User: What surface does this minibinder cover on its target, a NADAR domain-containing protein from Bacteroidota?

Target: MTTYYDINWLTERFESGDTFKYIFFWGHTNKYNEEVGKFCFSQWFESPFTVDNIVYKTAEHWMMAHKALLFGDKNIFDKIISCDKPGEAKELGRQVLGYDDLTWNEKKFEIVKLGNIHKFNQYPEFSDYLLKTENRILVEASPVDTIWGIGLSQDSKDIDNIYAWRGQNLLGFALMETRDFLKEFGHFKPLDNSIQPPWSKFPNVDSSDMFWRMGKGEDYLIEFSKYYQNLTDREKTIYKLINPQPYEWTDFYD

Starting binder: MLTPEEEDEMHAMLLSEFARQYPPPAFFRLLQKVFARRKQGRLTTEELVQLIREAAEEYERRRQ

Computed backbone of the complex, before any changes:
Amino acid sequence: MTTYYDINWLTERFESGDTFKYIFFWGHTNKYNEEVGKFCFSQWFESPFTVDNIVYKTAEHWMMAHKALLFGDKNIFDKIISCDKPGEAKELGRQVLGYDDLTWNEKKFEIVKLGNIHKFNQYPEFSDYLLKTENRILVEASPVDTIWGIGLSQDSKDIDNIYAWRGQNLLGFALMETRDFLKEFGHFKPLDNSIQPPWSKFPNVDSSDMFWRMGKGEDYLIEFSKYYQNLTDREKTIYKLINPQPYEWTDFYD
Amino acid sequence: MLTPEEEDEMHAMLLSEFARQYPPPAFFRLLQKVFARRKQGRLTTEELVQLIREAAEEYERRRQ
Repeated sequence: MTTYYDINWLTERFESGDTFKYIFFWGHTNKYNEEVGKFCFSQWFESPFTVDNIVYKTAEHWMMAHKALLFGDKNIFDKIISCDKPGEAKELGRQVLGYDDLTWNEKKFEIVKLGNIHKFNQYPEFSDYLLKTENRILVEASPVDTIWGIGLSQDSKDIDNIYAWRGQNLLGFALMETRDFLKEFGHFKPLDNSIQPPWSKFPNVDSSDMFWRMGKGEDYLIEFSKYYQNLTDREKTIYKLINPQPYEWTDFYD
Repeated sequence: MLTPEEEDEMHAMLLSEFARQYPPPAFFRLLQKVFARRKQGRLTTEELVQLIREAAEEYERRRQ
């Protein structure tokens, strides 16, 4: 069973009489002791992870890089991957050409979730901490962020009153979905002897190009399809996590 | 009656005709069904034509 978490889900659960415990988190730089802590939930926490041979220095780099990919801005993508600090990545993300607010709002949650799946998969100590939160509601207590957080700091008198929250808490809910995924699926590694998906094999060819309709492109789609069909269900899931469809390859894996 | 080799060429032609009319995600989804069916035994031309029709209908439903 897959649960999709949002404010509506939480409110409905509360109104049905359920009780729950919260973990409030905010901040990324205050690690001067031995314990892994909730700072690892921050998009700005320094946790380099690798997907398809690209290193993402923080989850913020992942989010901004995939924003650039969503709108086809390869130049900004390259700058984001190359920059050192998450603040720089965020500023570059504001420069993405072709940005459309509706499109970004439709895709951003799944982008952030996928990045966190890779991040926590590659750091067993952070994954262990996340799983030990069990079924607690994870809440980004940012005093200002009303999209990824709740727009209230942890010390607010109304922090436990979900009706007083001023934000959607998308990061908290994405982390809860990441937790559920890793709990059910477990850790994973890239597949041995895999072949590239069509968009990686021929990176300069759009999905709409006639190249795919005959000749080498058609032949490769057939070759790839045969490979993919022979994967187990678990292997297909791992393949898709490592090789997500580009946004212009609509419904490819569906 | 066609030989197995002649039937295989006809199937390749039918799949190529679909690939010319539909974008790669639709073709990939059709191929997944074709290869899955082929694991269960030889795919007949009638079965392939039916799979192609279903793939075309699914593509149109996804577009509205």

Reply: It covers a helical stretch near the target's C-terminus and the neighboring loops, where aromatic and aliphatic side chains mix with polar and charged ones. All structures and binding outcomes here come from computational prediction, not measurement. Residues numbered above 64 are the target's; the rest are the binder's.

User: R62, in the binder's third helix, forms a salt bridge with target D251. What does R62→L do?

Reply: The variant ranks worse than the start and has no reliable bound pose. Leucine cannot pair with a carboxylate, which probably explains the drop.

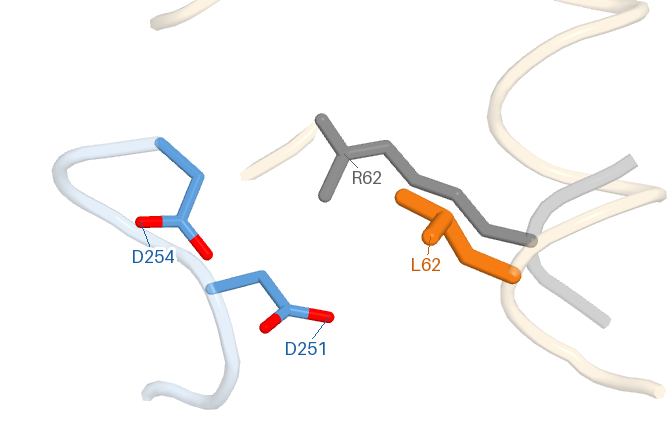
R62→L beside target D251 and D254, with the old side chain gray, the new one orange and target residues blue. Dashes in these pictures mark polar contacts in a single prediction; the text goes by what most predictions agree on, which may be fewer bonds.

User: P24, in the second helix, rests against target W212, L221 and W249. How about P24→D?

Reply: This replacement is predicted to diminish binding. The binder's placement becomes uncertain, plausibly because a charge is costly to bury among hydrophobic side chains.

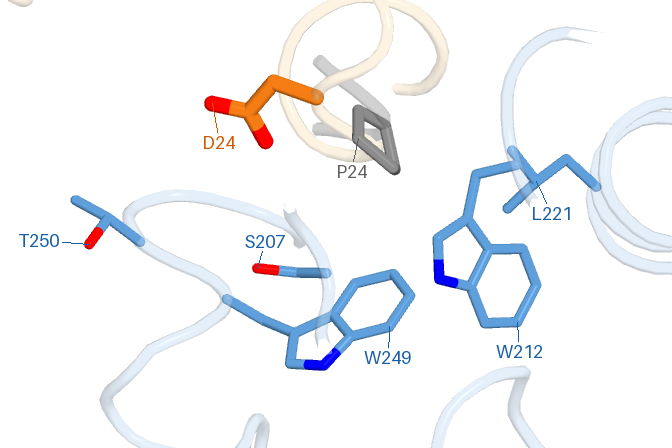
P24→D overlaid on the earlier pose, near target W212, L221 and W249.

User: Q32, on that same helix, hydrogen-bonds to the side chain and backbone of S225 and touches Q229. And Q32→F?

Reply: It ranks worse, with no dependable pose. A bulky ring may fit poorly at this polar spot.

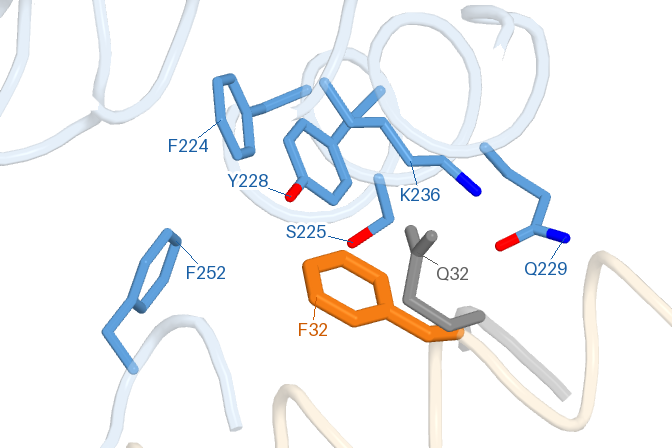
Q32→F with target S225, Y228 and Q229.

User: What about M1→G, at the binder's N-terminus, which has no lasting target contact?

Reply: It ranks better and becomes the best design so far. Glycine makes no steady contact either, so the interface does not explain the gain.

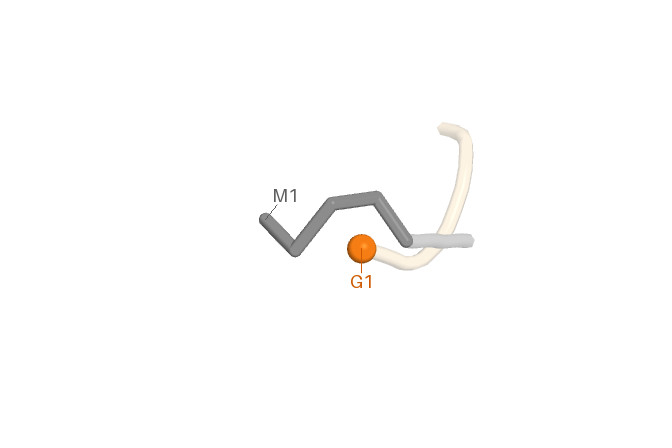
M1→G, with no target residue close enough to draw.

User: With G1 carried forward, what does F28→N do? The ring, on the second helix, lies against F224, S225, Y228 and F252.

Reply: Predicted binding diminishes. No trustworthy pose emerges; small, polar asparagine probably cannot stand in for a ring within this aromatic cluster.

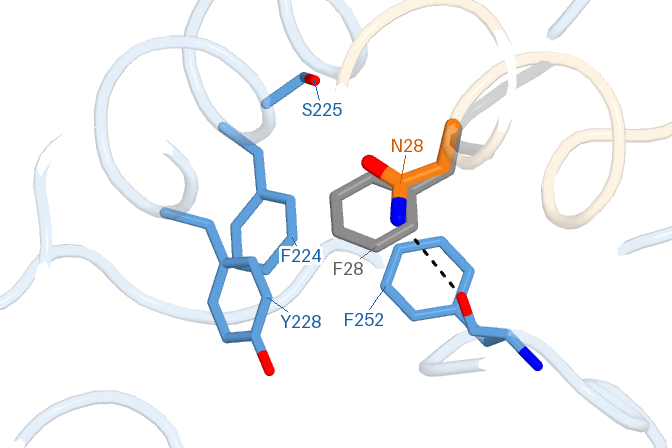
F28→N amid target F224, S225, Y228 and F252.

User: One turn along, L31 touches I222 and S225. How does L31→Y fare?

Reply: It ranks far worse than the best design so far. The bound arrangement is uncertain, but tyrosine may be too large or too polar for the space leucine fills.

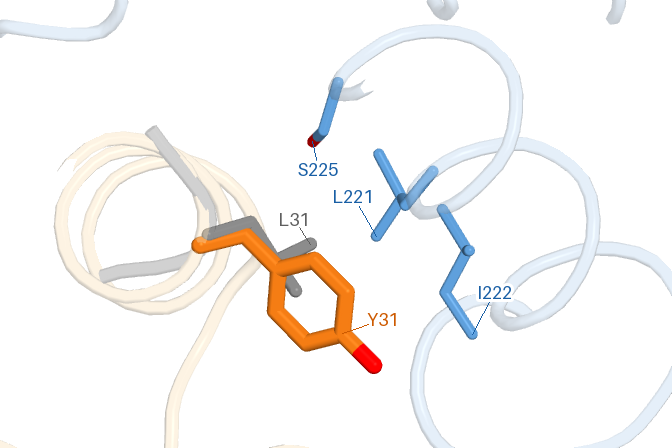
L31→Y near target L221, I222 and S225.

User: In the first helix, S16 hydrogen-bonds to target E218. What happens with S16→H?

Reply: A large boost in binding is predicted, making this the best design so far. Histidine keeps the hydrogen bond and also lies against E218, so the gain likely comes from covering more surface while still satisfying the carboxylate.

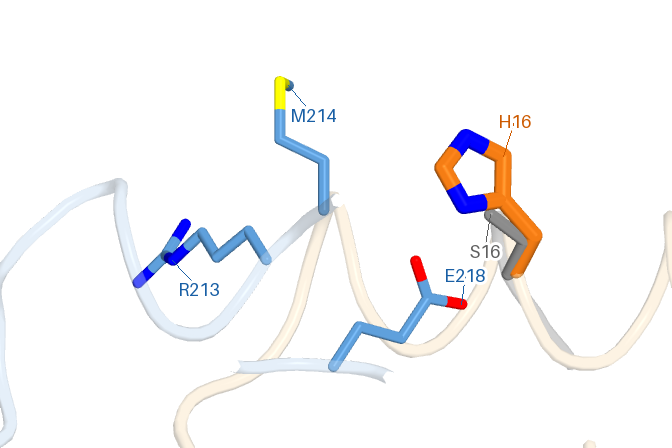
S16→H beside target R213, M214 and E218.

User: Building on G1 and H16, what about E60→A, at a third-helix position without steady target contact?

Reply: The ranking is essentially unchanged, and E60 stays. Alanine does not engage the target either, which may be why it matters little.

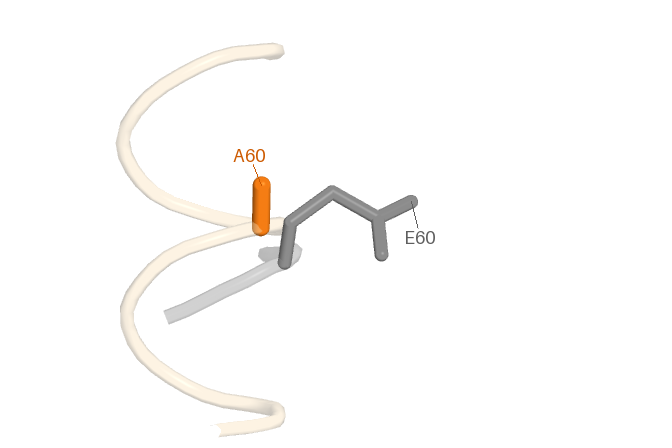
E60→A, with no target residue in drawing range.

User: In this design, R62 pairs with D251 and hydrogen-bonds to the backbone of D254. What does R62→A give?

Reply: A variant that ranks worse. Alanine has no stable contact with the target, and binder K39 also loses its hydrogen bond to N230. The acidic loop seems to prefer a long, positive partner.

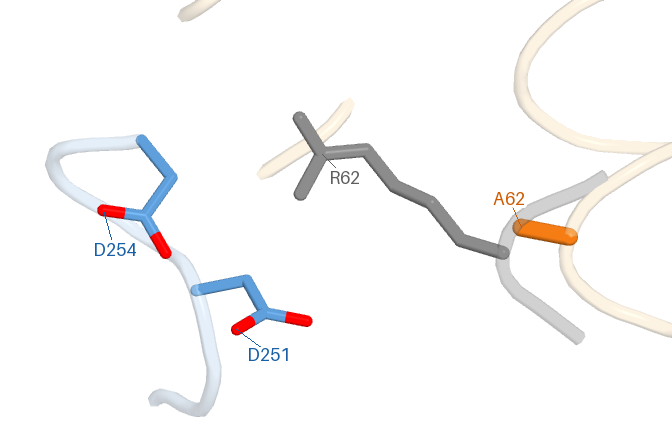
R62→A with target D251 and D254.

User: E58, also in the third helix, has no persistent target contact. And E58→D?

Reply: It is predicted to boost binding and joins G1 and H16 in the best design so far. D58 makes no steady contact itself, but P25 gains packing against W249 and T250, and R62 against D251, while F35 loses touch with I222. A subtle shift toward the target's loop could be responsible.

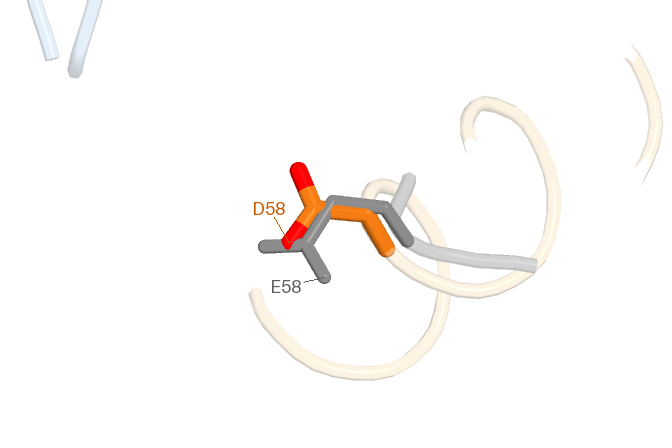
E58→D, with no target residue near enough to show.

User: How does L31→Y behave on this background, where leucine still meets I222 and S225?

Reply: It ranks worse. Tyrosine touches those same residues, so its extra bulk and hydroxyl apparently bring a cost without reaching any new partner.

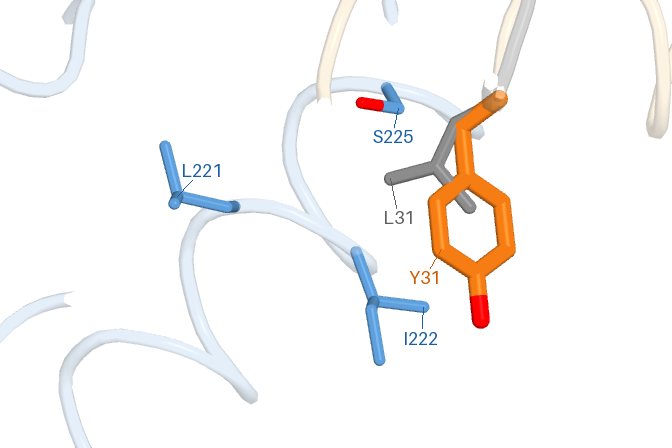
L31→Y alongside target L221, I222 and S225.

User: Q32 now hydrogen-bonds to the S225 backbone and leans on Q229. What about Q32→V?

Reply: The two rank about level, so Q32 is retained. Valine keeps the Q229 contact without the hydrogen bond. Meanwhile F35 regains I222, A36 meets Q229, and K39 loses its bond to the Q229 backbone. Added packing may offset the lost bonds, suggesting that phenylalanine's trouble is its size.

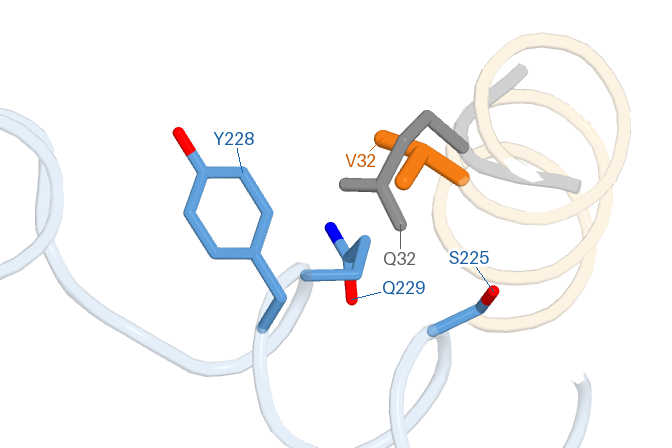
Q32→V near target S225, Y228 and Q229.

User: What does F28→D do, where the ring contacts F224, S225, Y228 and F252?

Reply: It sharply diminishes predicted binding, leaving no convincing pose. Like asparagine, aspartate removes the ring, and it probably adds the penalty of a buried charge.

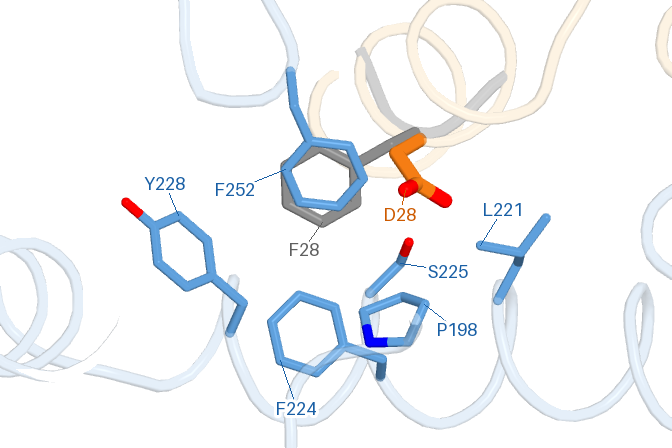
F28→D overlaid on the earlier pose, among target F224, S225, Y228 and F252.

User: R62 now lies against D251 and forms salt bridges with both D251 and D254. How about R62→M?

Reply: That variant ranks far worse. Methionine still touches D251, but the salt bridges disappear, as does the contact between P25 and T250. Taken with leucine and alanine, this suggests that the charge matters and length alone is insufficient.

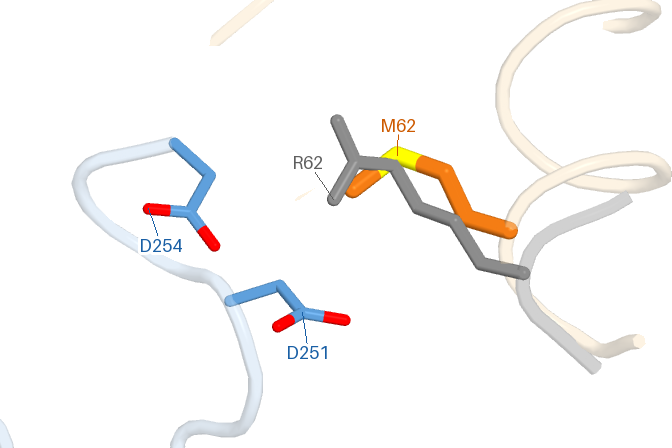
R62→M beside target D251 and D254.

User: A19, in the first helix, sits against target E218. What follows from A19→E?

Reply: Binding is predicted to diminish greatly. There is no reliable pose to inspect, but a larger, negative side chain would likely crowd and repel E218.

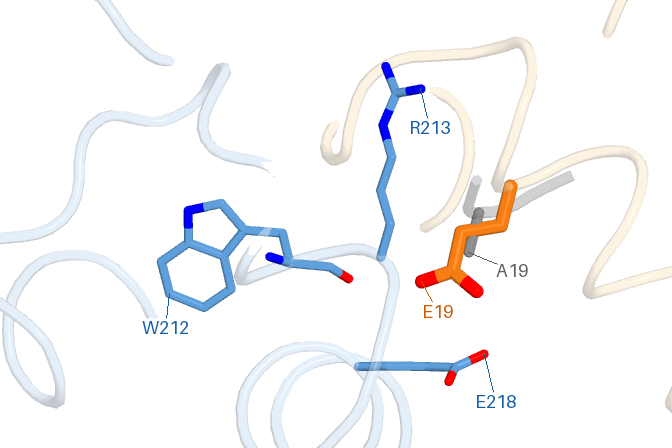
A19→E with target W212, R213 and E218.

User: Which design ranks best overall?

Reply: The one carrying M1→G, S16→H and E58→D. It ranks far better than the start, and its interface is predicted with confidence.

Its sequence: GLTPEEEDEMHAMLLHEFARQYPPPAFFRLLQKVFARRKQGRLTTEELVQLIREAAEDYERRRQ

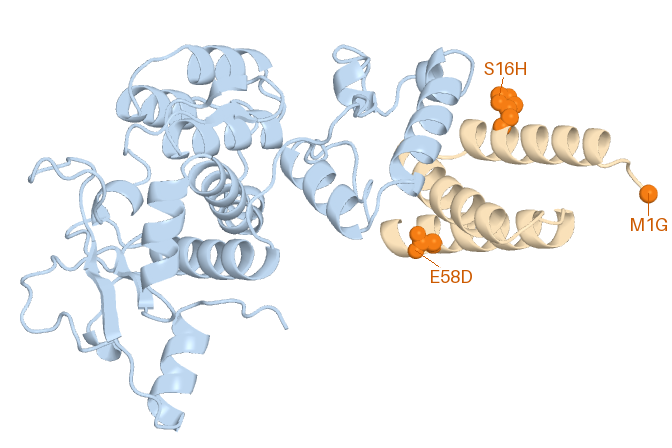
The whole complex, with the target pale blue, the binder pale orange and side chains that differ from the start as orange spheres.

User: So what does this target want from a binder?

Reply: The predictions favor a hydrophobic face on the binder's second helix: proline at 24 against W212, L221 and W249, phenylalanine at 28 in the aromatic cluster, and leucine at 31 against I222. P25, F27 and F35 extend that face, and R29 and K39 add hydrogen bonds, though no variant tests these. Position 32 accepts glutamine or valine.

Around that core, they favor side chains suited to the target's acidic residues: histidine at 16 and a small alanine at 19 beside E218, and arginine at 62 for D251 and D254. Glycine at 1 and aspartate at 58 help without steady contact of their own. They disfavor aspartate at 24, small polar or acidic residues at 28, bulky rings at 31 and 32, glutamate at 19, and an uncharged side chain at 62.